Mutating a helical minibinder against Group-specific protein

A phenylalanine on one helix of the target, Group-specific protein, sat in the middle of the binding site, with a histidine on either side and acidic residues nearby. The starting design, a 64-residue minibinder, laid its first two helices across this surface.

Target sequence: MAYRSDDYILLTTYYELLYTIEESLKYLDEIEKDFAKTEGDRIFNDLIHAFFHLETTHPLLLSIIENEHFAKTIRSFDQIFLSFDILAFYTFPSNHFQSFLTSYFIPEYRKWMDEIHACMRPYVIH

Starting binder sequence: MSAKEIIKRLLRFFKRLRKRLDKKGASEELKARYKKSFLEAAVKHYLKDDPEAQKEFEEILKKE

Nothing here was measured experimentally, and all structures and binding effects were computational predictions. Each candidate carried one or two binder mutations and was compared with the reference, meaning the best design up to that point.

The first candidate, Leu30Lys, was predicted to make the binder far less sticky toward the target. Leu30, in the binder's second helix, had packed against the target's Asp6, Ile9 and Leu10. With lysine, no reliable binding arrangement emerged. A charged tip probably suited this largely greasy patch poorly, even with an aspartate nearby.

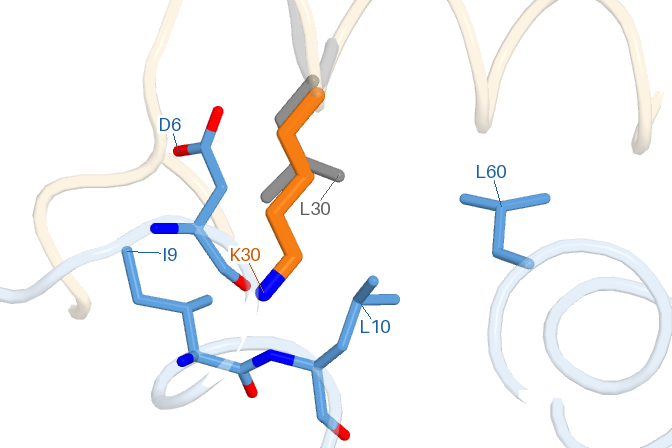
Leu30Lys overlaid on the earlier pose near the target's Asp6, Ile9 and Leu10, with the old side chain gray, the new one orange and target residues blue. Each close-up shows one of several predicted models, with close polar atoms joined by dashes; only those that persist from model to model count as bonds in the text.

With Leu30Asp, the binder was expected to bind much less tightly, and its placement was again uncertain. Aspartate offered little hydrocarbon to the target's Ile9 and Leu10 and could have repelled its Asp6. The loss with either charge suggested that the leucine's hydrophobic packing mattered.

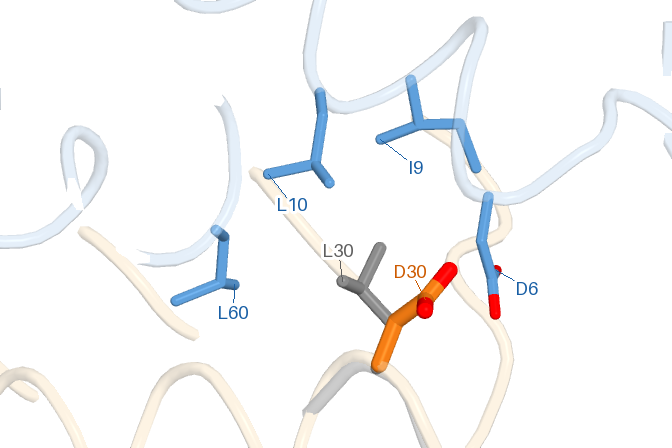
Leu30Asp overlaid on the earlier pose near the target's Asp6, Ile9 and Leu10.

The binder with Ser37Asp was a far weaker predicted hit than the reference. Ser37, in the second helix, had rested against the target's Thr56 and hydrogen-bonded to its backbone. The mutant had no dependable modelled complex. Serine's hydroxyl can donate a hydrogen bond in a tight space, which a larger, charged carboxylate probably could not reproduce.

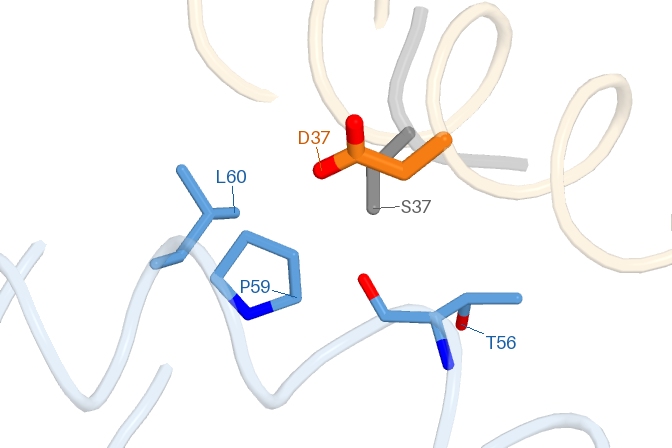
Ser37Asp beside the target's Thr56, Pro59 and Leu60.

Lys24Tyr was classified as strongly affinity-reducing in the predictions. Lys24, in the binder's first helix, had packed on the target's Ile9 and formed a salt bridge with its Glu16, although it also lay near the like-charged Arg4. Tyrosine left the binding mode unresolved. Losing the salt bridge, or fitting a stiff ring where a flexible chain had been, may have outweighed any relief from repulsion.

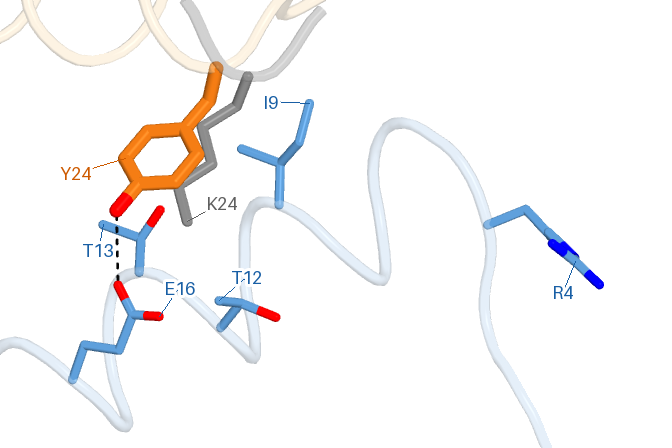
Lys24Tyr among the target's Arg4, Ile9, Thr13 and Glu16.

The calculations indicated that Tyr34Glu strongly disfavored complex formation. From the second helix, Tyr34 had packed against the target's Leu10, Thr56, Thr57 and Leu60 and hydrogen-bonded to Thr57. No convincing complex formed with glutamate, which presumably replaced a broad packing surface with a charge that was costly to bury.

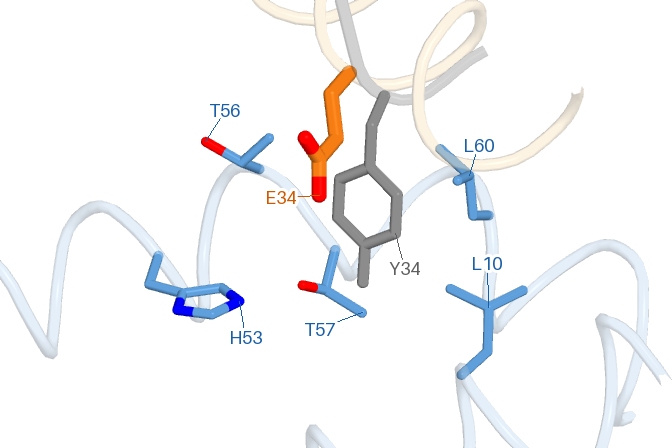
Tyr34Glu overlaid on the earlier pose near the target's Leu10, Thr56, Thr57 and Leu60.

Tyr34Ile rendered the binder less sticky in the modelling, though the drop was smaller than with glutamate. Its placement was also unreliable. Isoleucine kept some hydrophobic character but lacked tyrosine's reach and hydroxyl, so a greasy side chain alone seemed insufficient.

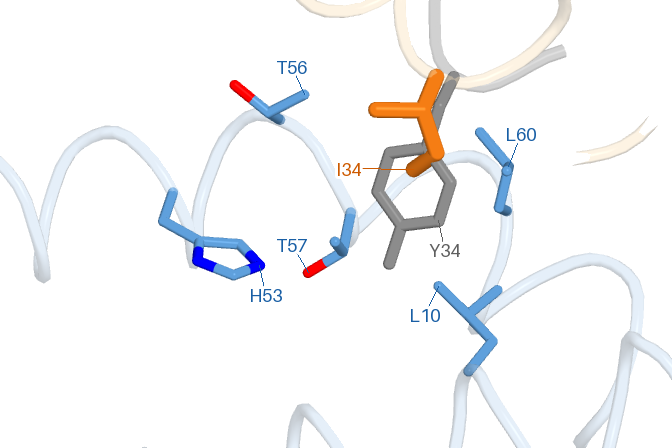
Tyr34Ile beside the target's Leu10, Thr56, Thr57 and Leu60.

With Ser37Glu, binding was expected to be far looser. No trustworthy arrangement replaced the serine's contact with the target's Thr56. Glutamate had more reach than aspartate but likewise no hydroxyl to donate, consistent with a need for a small hydrogen-bond donor.

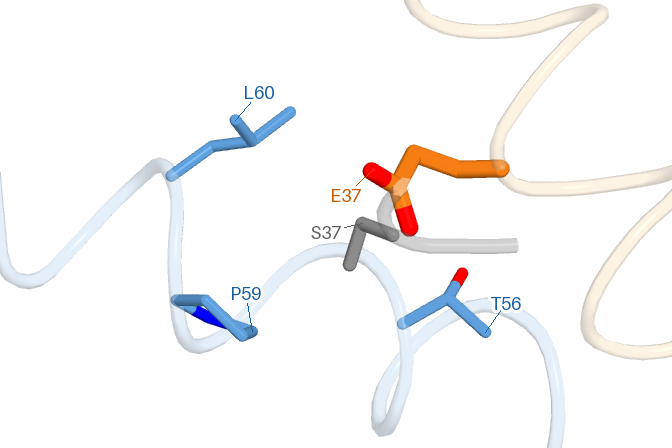
Ser37Glu beside the target's Thr56, Pro59 and Leu60.

The binder with Ser37Arg and Ala42Leu was a much weaker computed hit. Both second-helix residues had been small and close to the target, Ser37 against Thr56 and Ala42 against Phe52. The mutant could not be placed with confidence. Crowding was a plausible cause, but it could not be assigned to either mutation alone.

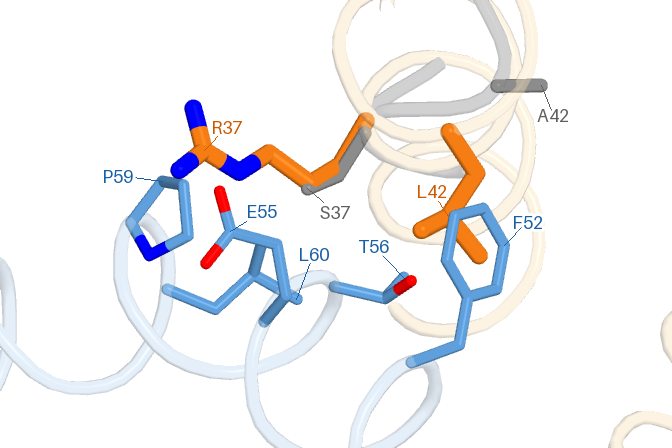
Ser37Arg and Ala42Leu overlaid on the earlier pose near the target's Phe52, Glu55 and Thr56.

Glu58Lys was classed as affinity-enhancing by prediction, and this candidate became the reference. Position 58, in the binder's third helix, made no lasting contact with the target as either residue, and the binder's His45 lost its packing on the target's Phe52. The contacts therefore did not explain the gain. Reversing the charge might have suited the acidic target from a distance or altered the binder's own stability.

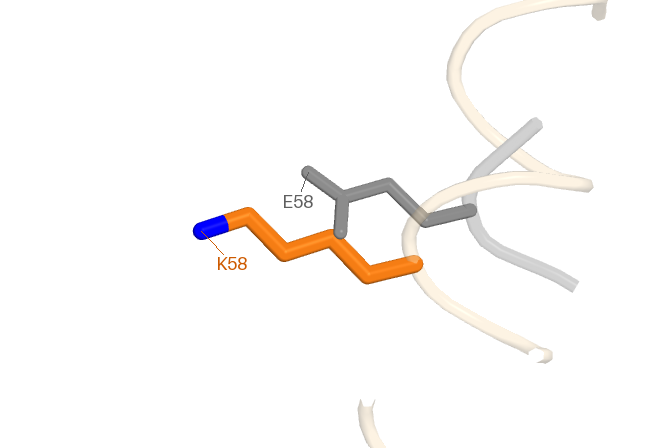
Glu58Lys, with no target residue close enough to be drawn.

The calculations showed Arg9Ala together with Leu17Glu disfavoring the complex. In the binder's first helix, Arg9 had by now only grazed the target's Asn45 and Ile48, and alanine made no persistent contact. Glu17 packed on the target's His53, as leucine had. Elsewhere, the binder's Tyr34 gained a hydrogen bond to His53, and its Lys44 gained packing on the target's Glu55. However, the binder's Leu10 came off the target's Phe52, and its Arg16 lost both a salt bridge with the target's Asp46 and packing on His49. These first-helix losses may have explained the decline, whichever mutation caused them.

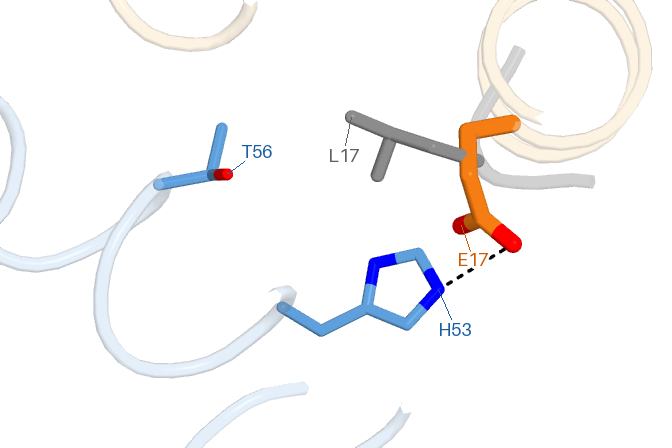
Leu17Glu beside the target's His53 and Thr56.

Phe13Tyr with Lys24Pro made the binder far less sticky by prediction. In the reference, the binder's Phe13 had packed on the target's Ile48, His49 and Phe52, while its Lys24 lay against the target's Ile9 and Thr13 and paired with Glu16. The mutant had no well-defined binding mode. The added hydroxyl might have fitted badly, and proline removed a charge and could have distorted the first helix, but their effects were not separated.

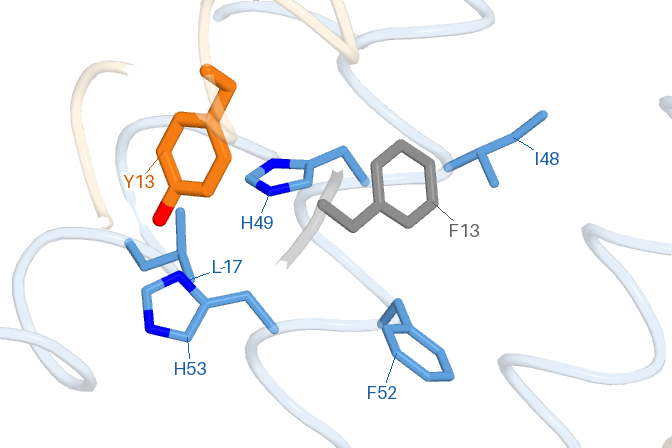
Phe13Tyr overlaid on the earlier pose near the target's Ile48, His49 and Phe52.

With Leu17Asp, the binder was expected to bind more tightly, and this became the reference, retaining Glu58Lys. Where leucine had only packed on the target's His53, aspartate packed against and hydrogen-bonded to both His49 and His53. Histidine rings can donate hydrogen bonds, and the short carboxylate seemed well placed to accept them, whereas the longer glutamate had formed none in the earlier double mutant. The binder's Tyr34 also shifted, leaving the target's Leu10 and Thr57 to pack on and hydrogen-bond to His53.

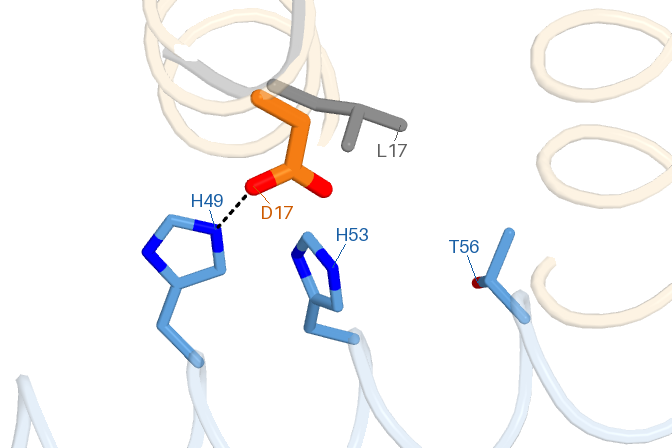
Leu17Asp beside the target's His49, His53 and Thr56.

The binder with Arg33Lys and Tyr46Arg was a stronger predicted hit, and both second-helix mutations were carried forward. Arg33 had packed on the target's Leu60 and hydrogen-bonded to its Ser63, while lysine only brushed Leu60. Arg46 kept the tyrosine's packing on the target's Phe52 and added a salt bridge with its Asp85, as arginine's long chain and charged tip allow. Meanwhile, the binder's Asp17 lost contact with the target's His53, and its Tyr34 left Leu60. The new salt bridge was a plausible source of the gain, although neither mutation was tried alone.

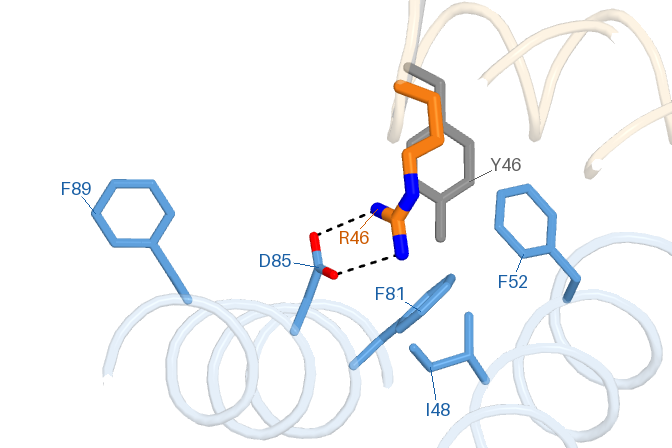
Tyr46Arg near the target's Phe52, Phe81 and Asp85.

Ser37Gly with Phe38Trp fell into the strongly affinity-reducing class of predictions. Both binder residues had packed on the target's Thr56, with the serine also bonding to its backbone. No credible complex was obtained. Glycine removed the hydroxyl and tends to loosen helices, while tryptophan added bulk, so either could have been responsible.

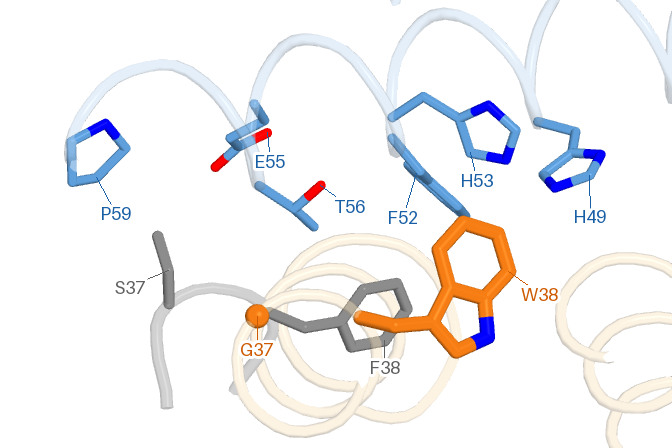
Ser37Gly and Phe38Trp near the target's Phe52, His53 and Thr56.

According to the calculations, Tyr34Phe strongly disfavored complex formation. In this reference, the binder's Tyr34 had packed on the target's His53 and Thr56 and hydrogen-bonded to His53. Removing just the hydroxyl left the binder's position uncertain. Together with the glutamate and isoleucine results, this suggested that the site preferred a ring and a hydroxyl in the same side chain.

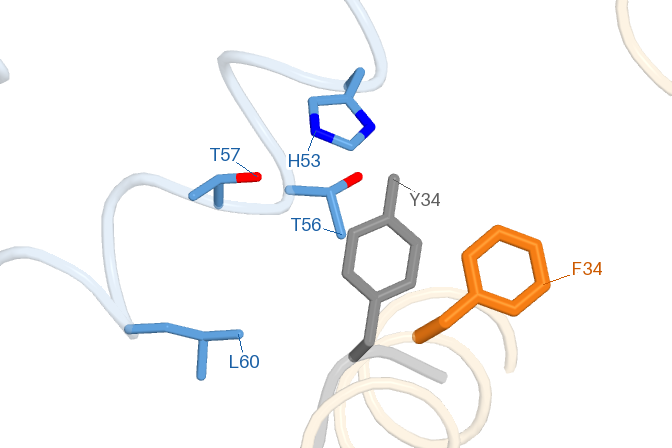
Tyr34Phe overlaid on the earlier pose near the target's His53 and Thr56.

Phe13Trp with Asp17Glu left the binder less sticky in the modelling. Trp13 still packed on the target's Ile48, His49 and Phe52, but the backbone hydrogen bond that Phe13 had shared with His49 was gone. Glu17 kept the aspartate's hydrogen bond and packing with His49 and also touched the target's His53, while the binder's Tyr34 regained Leu60. The added packing did not translate into a gain. The larger side chains may have nudged the first helix out of place, though the contacts gave no clear explanation.

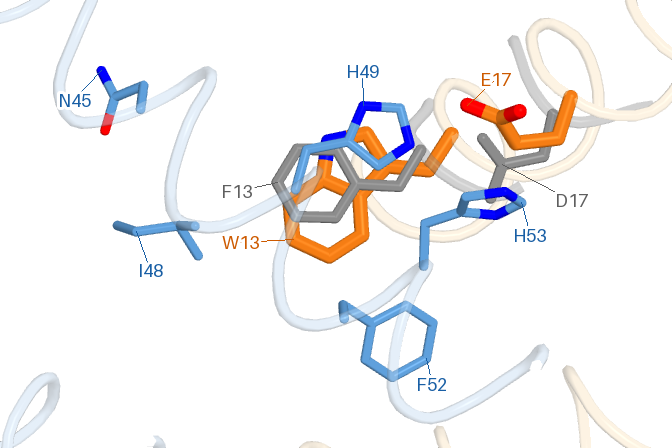
Phe13Trp and Asp17Glu near the target's Ile48, His49, Phe52 and His53.

The best design overall therefore carried Leu17Asp, Arg33Lys, Tyr46Arg and Glu58Lys. It was predicted to bind far better than the starting design, with a confidently modelled interface.

Final binder sequence: MSAKEIIKRLLRFFKRDRKRLDKKGASEELKAKYKKSFLEAAVKHRLKDDPEAQKEFKEILKKE

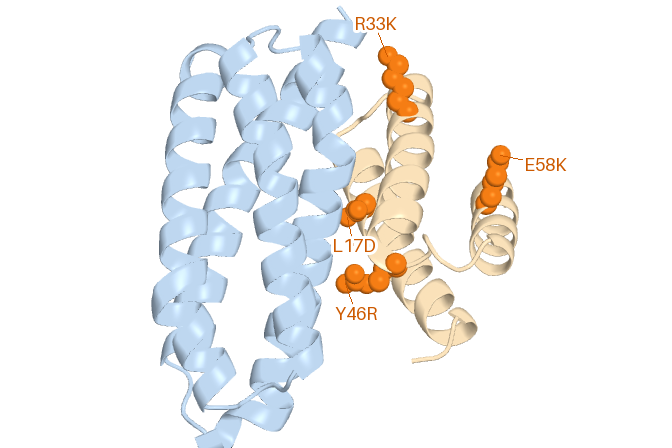
The final complex, with the target pale blue, the binder pale orange and side chains that differ from the start as orange spheres.

The predictions favored a binder that surrounded the target's Phe52 with packing side chains, supplied here by the binder's Leu10, Phe13, Ala41, His45 and Arg46. They also favored a hydrophobic leucine at binder position 30 against the target's Asp6 and Leu10, a small hydroxyl at 37 for the Thr56 backbone, a tyrosine at 34 for His53, and a short acid at 17 for His49. Around this core, the binder's Arg16, Lys44 and Arg46 met the target's acids, respectively Asp46, the Glu55 and Asp78 pair, and Asp85. Lysine was preferred to tyrosine at binder position 24 and, for unclear reasons, to glutamate at 58.

The predictions argued against either charge at binder position 30, acids at 37, and the replacements tried for Tyr34, even phenylalanine. Larger side chains at 13, 38 and 42, proline at 24, and glutamate at 17 also appeared in poorer candidates, but only alongside other mutations, so the case against them was weaker.